The target is a Cyanovirin-N domain-containing protein.

Target sequence: MKPCFANQAVALMSAASLASLAVATPVASRQATPARHGGFIAQCDFYQVTSHGEAYGHLQATCNTDPGNPATEVASTLDLSLCLGNYNNNLAWGYMGGAFASCQGCTSRMFNTRYLDCDCGSVDLNDGIYMTESGAVACYDNVGSSYSVPYRD

Starting binder sequence: MSEFEKFILRVKKRRGFDQMLLDQDEKELEKGGFEDEEFKEELKEKIEMLKIMIEKLDKVLDTDNEDVKEYFEENPEELEEFKKEFFKNIR

A model of the two together, with the target as the first chain:
Amino acid sequence: MKPCFANQAVALMSAASLASLAVATPVASRQATPARHGGFIAQCDFYQVTSHGEAYGHLQATCNTDPGNPATEVASTLDLSLCLGNYNNNLAWGYMGGAFASCQGCTSRMFNTRYLDCDCGSVDLNDGIYMTESGAVACYDNVGSSYSVPYRD
Amino acid sequence: MSEFEKFILRVKKRRGFDQMLLDQDEKELEKGGFEDEEFKEELKEKIEMLKIMIEKLDKVLDTDNEDVKEYFEENPEELEEFKKEFFKNIR
């Protein structure tokens, strides 16, 4: 016998973590889209959107959980396709917008620019990217993944 | 932590961030398989800019010593001007 029924607890846990949130949200319909928050540049010193490869459209950022104190730096990466969409050749904020499937030419040759400029338009990332209490960048309810950055000495 | 010590740590953190980006870009260039020659050339250009930026960051770190630290702690307005010009020049 295949363990399909034996694995229902694992599938239910995976489905419950994603599907319970989705099921609870659609039934309550008035809270379908999380609120948008911005302001990440107030506490983030270094950031860039990747313009190539599998990480195309990912924001990498370093942020200080204690403002002005570089000893509190947290590095994180956030997939901006979770919060930007291409709407009739216009780049705009949108929950799970998937912009980079159709919007090309997004440049990250400029370091530390808060603006993302693409063939489908431009946005000010500070309007929709914020720093969480843990120091990771986020958009809507999508929290970036933290990682370590080694430095000299 | 003094303002000079914060500045040096910030330079160390920026160098780490830029080195990470450089390593990622060099790995991507080494992988090959580019369908777009213009993209390949833009990646090479970014790699060269990252190397230049890291060299500038290393020059600051190589000249960090007690005499320089003491000077900037006694001259905070000069430190702020140096920081402003330095970060303007590596962006």

Every structure and every effect on binding here is computed, a judgment drawn from a modelled interface rather than a measurement.

## K12W+L61Q

Is the K12W+L61Q design predicted to bind more tightly than its parent sequence, the starting binder? No, about as tightly. Trp12 extends lysine's contact with target Tyr151 to Arg152 and Asp153, but binder residues 61 and 62 let go of Arg152. Gains and losses may cancel, and neither swap is kept.

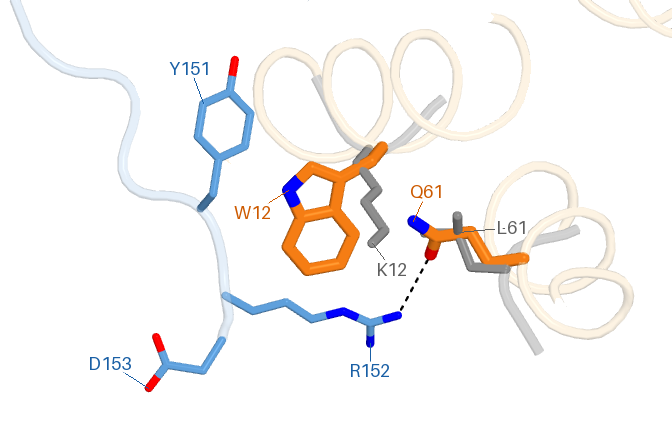
K12W+L61Q near target Tyr151, Arg152 and Asp153, with old side chains gray, new ones orange and target residues blue. These views use one predicted model apiece and draw its polar contacts as dashes; the description keeps to bonds found in a majority of the models.

## R14I

Does R14I reduce the binder's modelled hold? Yes, the hold is reduced. Arg14 rests against target Phe46, whereas isoleucine, probably too short to reach, finds no lasting partner. Arginine stays.

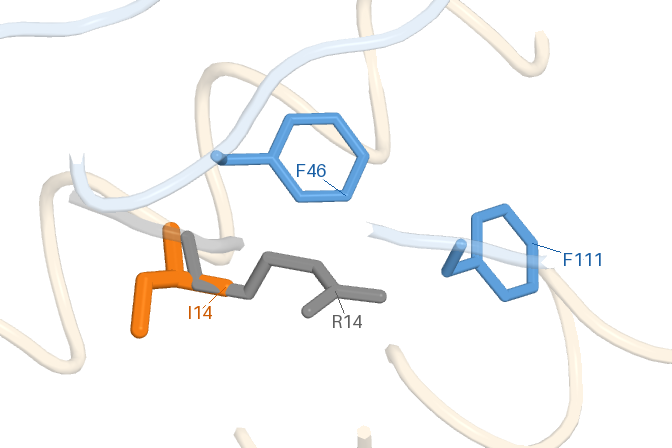
R14I beside target Phe46 and Phe111.

## E35Q+F39L

Would you expect E35Q+F39L to help this binder engage the target? Yes, it is predicted to help. Position 35 makes no stable contact before or after, Leu39 gives up phenylalanine's contact with target His52, and binder Arg10 picks up target Phe46. These contacts don't clearly explain the gain. Both swaps enter the parent sequence.

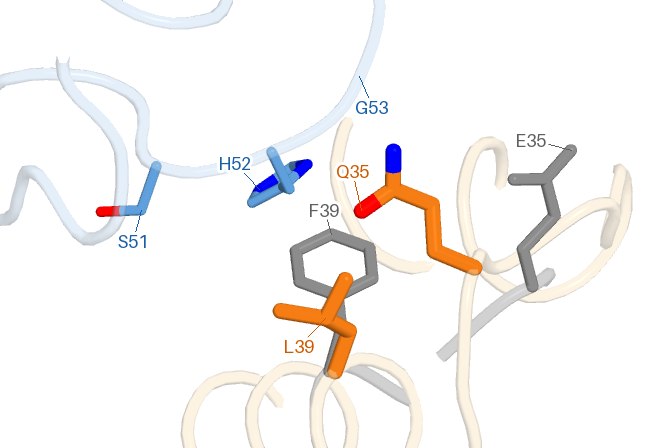
E35Q+F39L with target Ser51, His52 and Gly53.

## L9F

Is L9F enhancing, neutral or detrimental for predicted affinity? Strongly detrimental. Leu9, on the binder's first helix, nestles against target Pro70, Ala71 and Tyr151, while phenylalanine retains only Pro70. The rigid ring seems a poor fit, so leucine remains.

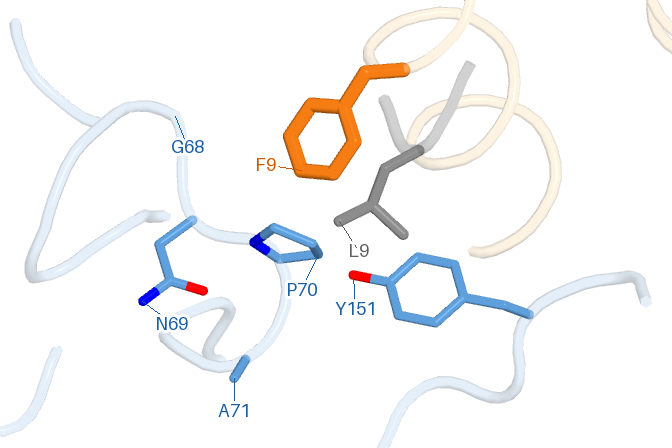
L9F with target Gly68, Asn69, Pro70, Ala71 and Tyr151.

## L21T+D25T

Is L21T+D25T computed to bind more tightly than the parent sequence? No, less tightly. Thr21 only grazes target Gln48, where leucine sat, and Thr25 loses aspartate's hydrogen bond to target His52 as the binder shifts. Either swap could be responsible, and both are dropped.

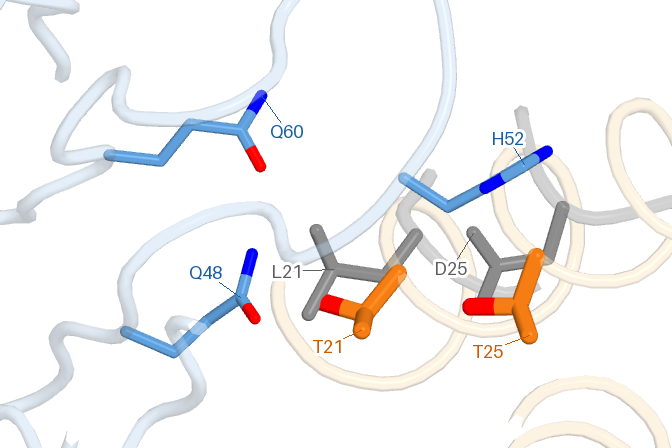
L21T+D25T near target Gln48, His52 and Gln60.

## K13H

Does K13H loosen the predicted hold? No, it is essentially unaffected. Histidine keeps lysine's target partners, Glu73 and Tyr151, adds hydrogen bonds to both and touches Pro70. However, binder Leu9 and Lys12 lose Tyr151, perhaps offsetting this. Lysine stays.

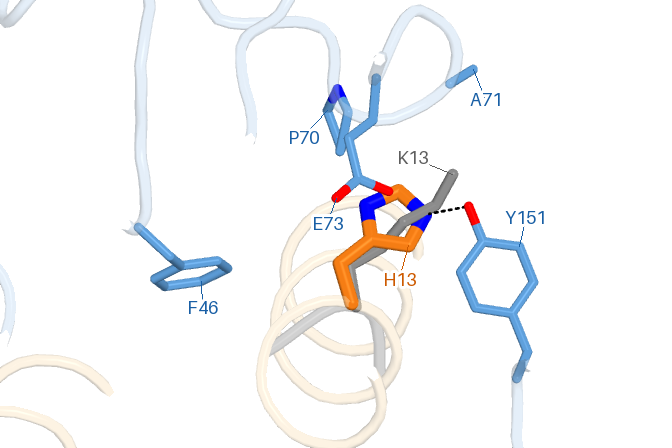
K13H among target Phe46, Pro70, Ala71, Glu73 and Tyr151.

## K6F+M20Y

Should K6F+M20Y help engagement? No, it is predicted to hinder it greatly. Binder position 6 still meets target Pro70, and position 20 still meets target Tyr147, so the contacts leave the loss unexplained. The pair is discarded.

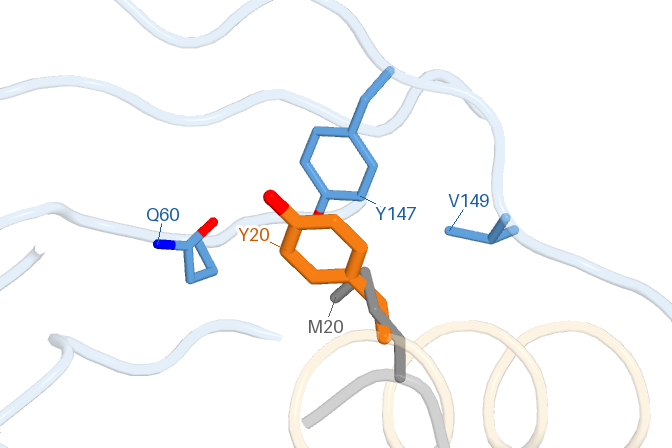
M20Y beside target Gln60, Tyr147 and Val149.

## L61I

How would you classify the effect of L61I on computed affinity? Neutral. Leucine and isoleucine, similarly sized and oily, both reach target Arg152 from the second helix. Binder Arg10 loses target Phe46 without evident cost. The parent sequence stands.

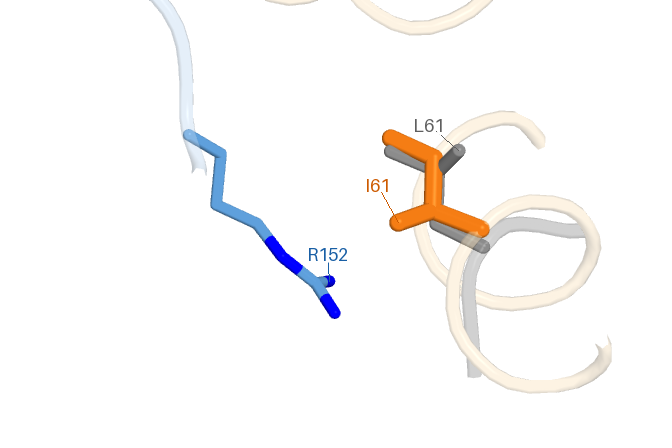
L61I next to target Arg152.

## L9V

Is the L9V design predicted to bind more tightly? No, far less tightly. Valine keeps target Pro70 and Tyr151 but misses Ala71, and binder Met49 leaves target Met110 and Phe111. With both larger and smaller replacements faring badly, leucine's particular shape appears to matter, and it stays.

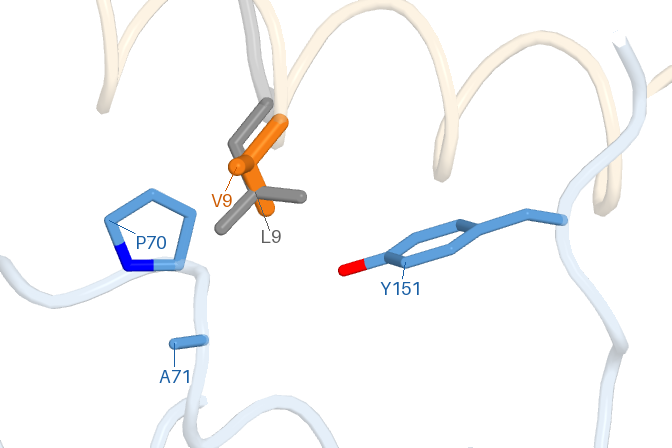
L9V with target Pro70, Ala71 and Tyr151.

## R10Y+F17H

Does R10Y+F17H reduce the modelled hold? Yes, sharply. Tyr10 lacks arginine's salt bridge to target Asp45. His17 keeps target Phe46 and hydrogen-bonds to Thr62, but trades Tyr47, Gln60 and Ala61 for Phe111 and Val149. Lost charge or a more polar ring could be the cause, and neither swap survives.

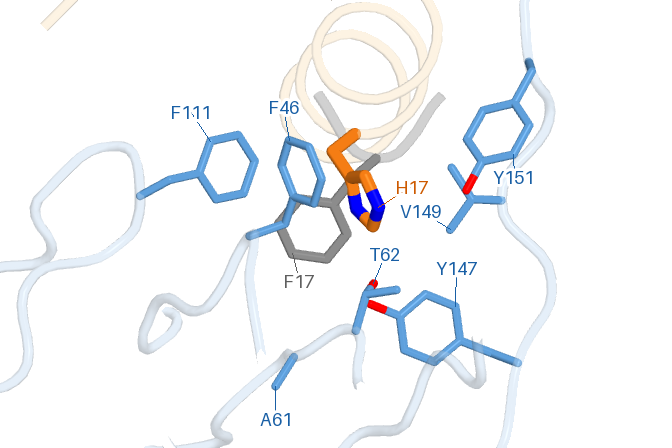
F17H among target Phe46, Ala61, Thr62, Phe111, Tyr147, Val149 and Tyr151.

## K13E

Would you expect K13E to aid engagement? No, the prediction is severe hindrance. Lys13 lies against target Glu73 and Tyr151, but with glutamate the binder cannot be placed reliably. Repulsion from Glu73 is a plausible reason, and lysine is retained.

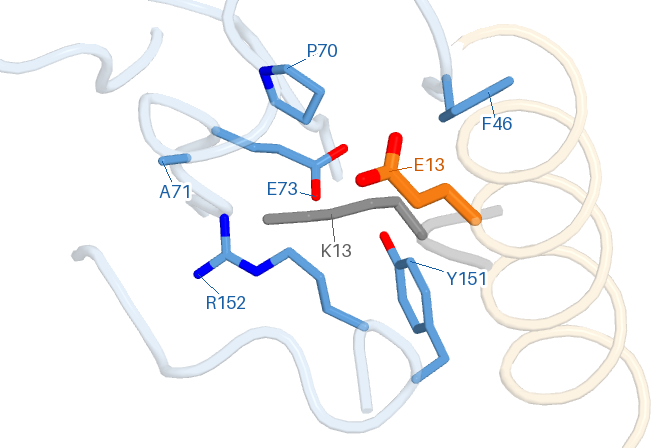
K13E with target Phe46, Pro70, Ala71, Glu73, Tyr151 and Arg152.

## R10V

For predicted affinity, is R10V enhancing, neutral or detrimental? Detrimental. Valine still touches target Pro70 but forfeits Phe46 and the Asp45 salt bridge, while binder Leu9 and Met49 also lose contacts. Arginine's length and charge probably both contribute, and it remains.

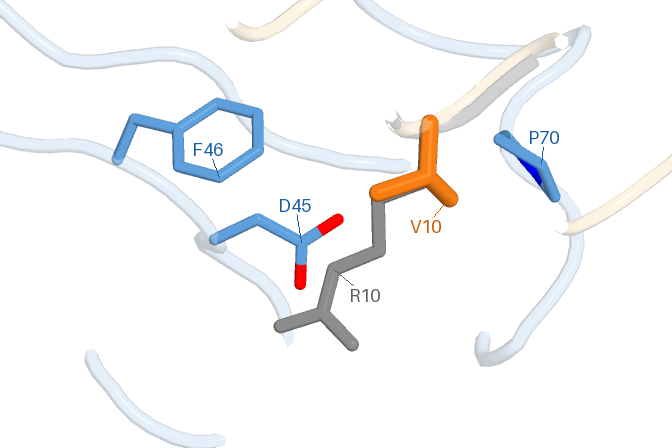
R10V near target Asp45, Phe46 and Pro70.

## D25F

Is D25F modelled to bind more tightly than the parent sequence? Yes, more tightly. Aspartate's hydrogen bond to target His52 gives way to a ring lying against Gln48, His52 and Phe111. The binder shifts, and its Phe34 also reaches His52. A broad aromatic face apparently covers surface that threonine could not. This swap carries forward.

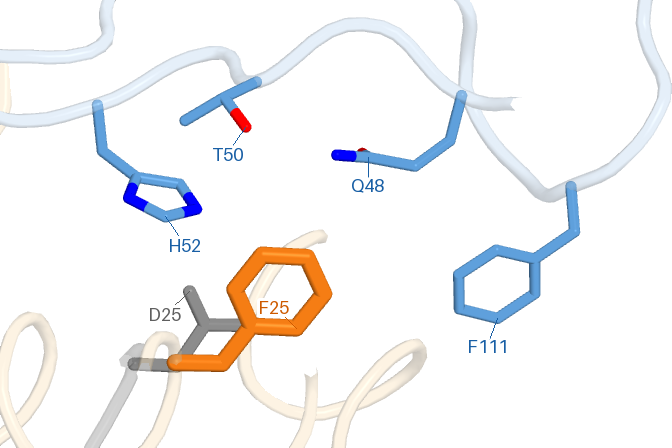
D25F with target Gln48, Thr50, His52 and Phe111.

## M20W+L43R

Does M20W+L43R weaken the computed hold? Yes, greatly. Met20 touches target Tyr147 and Val149, and Leu43 touches target His52, but the new design has no dependable placement. Bulk at 20 or charge at 43 may be to blame. Both are set aside.

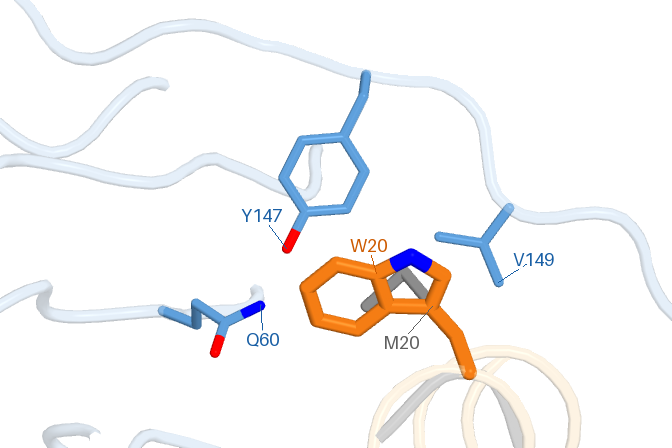
M20W laid onto the earlier design's pose, with target Gln60, Tyr147 and Val149.

## K88P

Should K88P help the binder engage? Yes, it is expected to help. Lys88, in the binder's tail, has no regular partner, whereas proline settles against target Asp45. Binder Lys6, Arg10 and Asn89 gain hydrogen bonds to the target backbone at Gly68, Pro67 and Ile41, respectively. Proline may stiffen the tail usefully, and it joins the parent sequence.

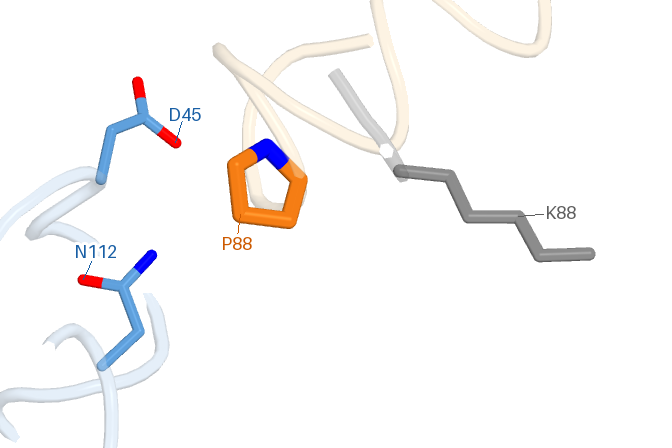
K88P with target Asp45 and Asn112, the old binder laid onto the new pose.

## Q35S

Would you call Q35S enhancing, neutral or detrimental for modelled affinity? Neutral. By now the binder's loop residue Gln35 touches target Tyr56 and hydrogen-bonds to Gln104 and the Gly105 backbone. Serine loses all of this, suggesting these contacts add little. Glutamine stays.

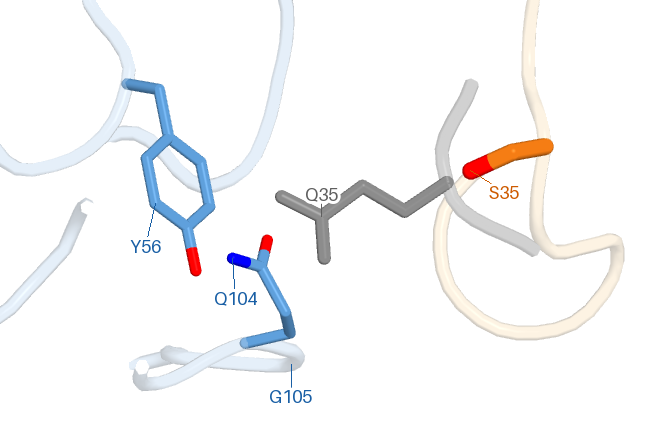
Q35S near target Tyr56, Gln104 and Gly105.

## Q35S+L61I

Is Q35S+L61I predicted to bind more tightly than the parent sequence? No, about as tightly. Ser35 again sheds glutamine's contacts, and Ile61 preserves the one with target Arg152. The swaps behave together as they do apart, and neither is adopted.

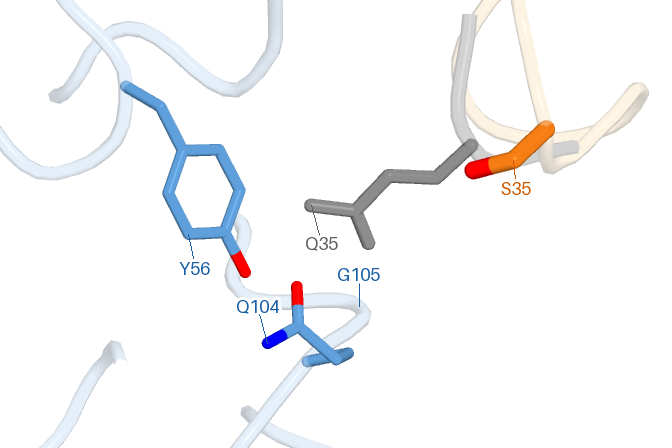
Q35S in the paired design, with target Tyr56, Gln104 and Gly105.

## L43A

Does L43A reduce the predicted hold? No, it is about the same. Alanine only brushes leucine's partner, target His52, and binder Phe25 loses target Phe111. New contacts from binder Gln35 and Leu39 to target Tyr56 and Gly105 may compensate. Leucine remains.

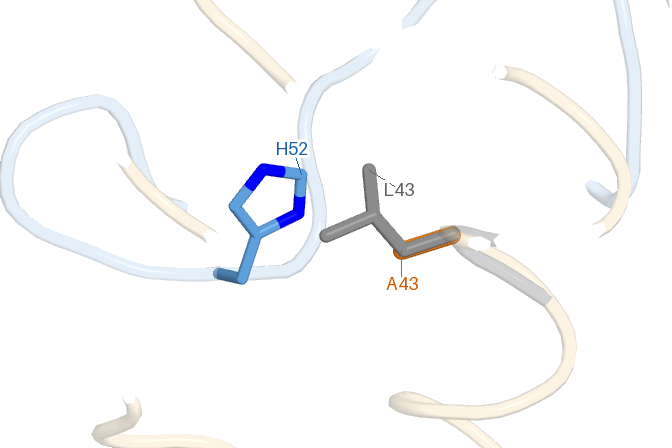
L43A beside target His52.

## What this target wants

The best design carries D25F+E35Q+F39L+K88P and is predicted to bind far better than the start.

Its sequence: MSEFEKFILRVKKRRGFDQMLLDQFEKELEKGGFQDEELKEELKEKIEMLKIMIEKLDKVLDTDNEDVKEYFEENPEELEEFKKEFFPNIR

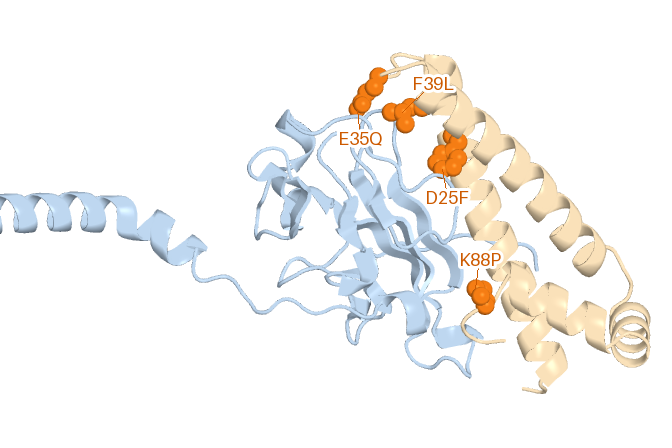
The final complex, with the target pale blue, the binder pale orange and side chains that differ from the start as orange spheres.

The predictions favor an interface carried by the binder's first helix. They prefer leucine at 9 against target Pro70 and Tyr151, arginine at 10 near target Pro67 and Pro70, lysine or histidine at 13 by target Glu73, and arginine's reach at 14 toward target Phe46. Phenylalanine at 25 suits target Gln48, His52 and Phe111. Binder Phe17 also makes broad contact, though no design isolates its contribution.

Elsewhere on the binder, the predictions favor proline at 88 and the Gln35 and Leu39 pair, while tolerating serine at 35, alanine at 43 and isoleucine at 61. They disfavor resizing Leu9, shortening Arg10 or Arg14, and placing a negative charge at 13. Large aromatics at 20 also merit caution, although both examples come with a second swap.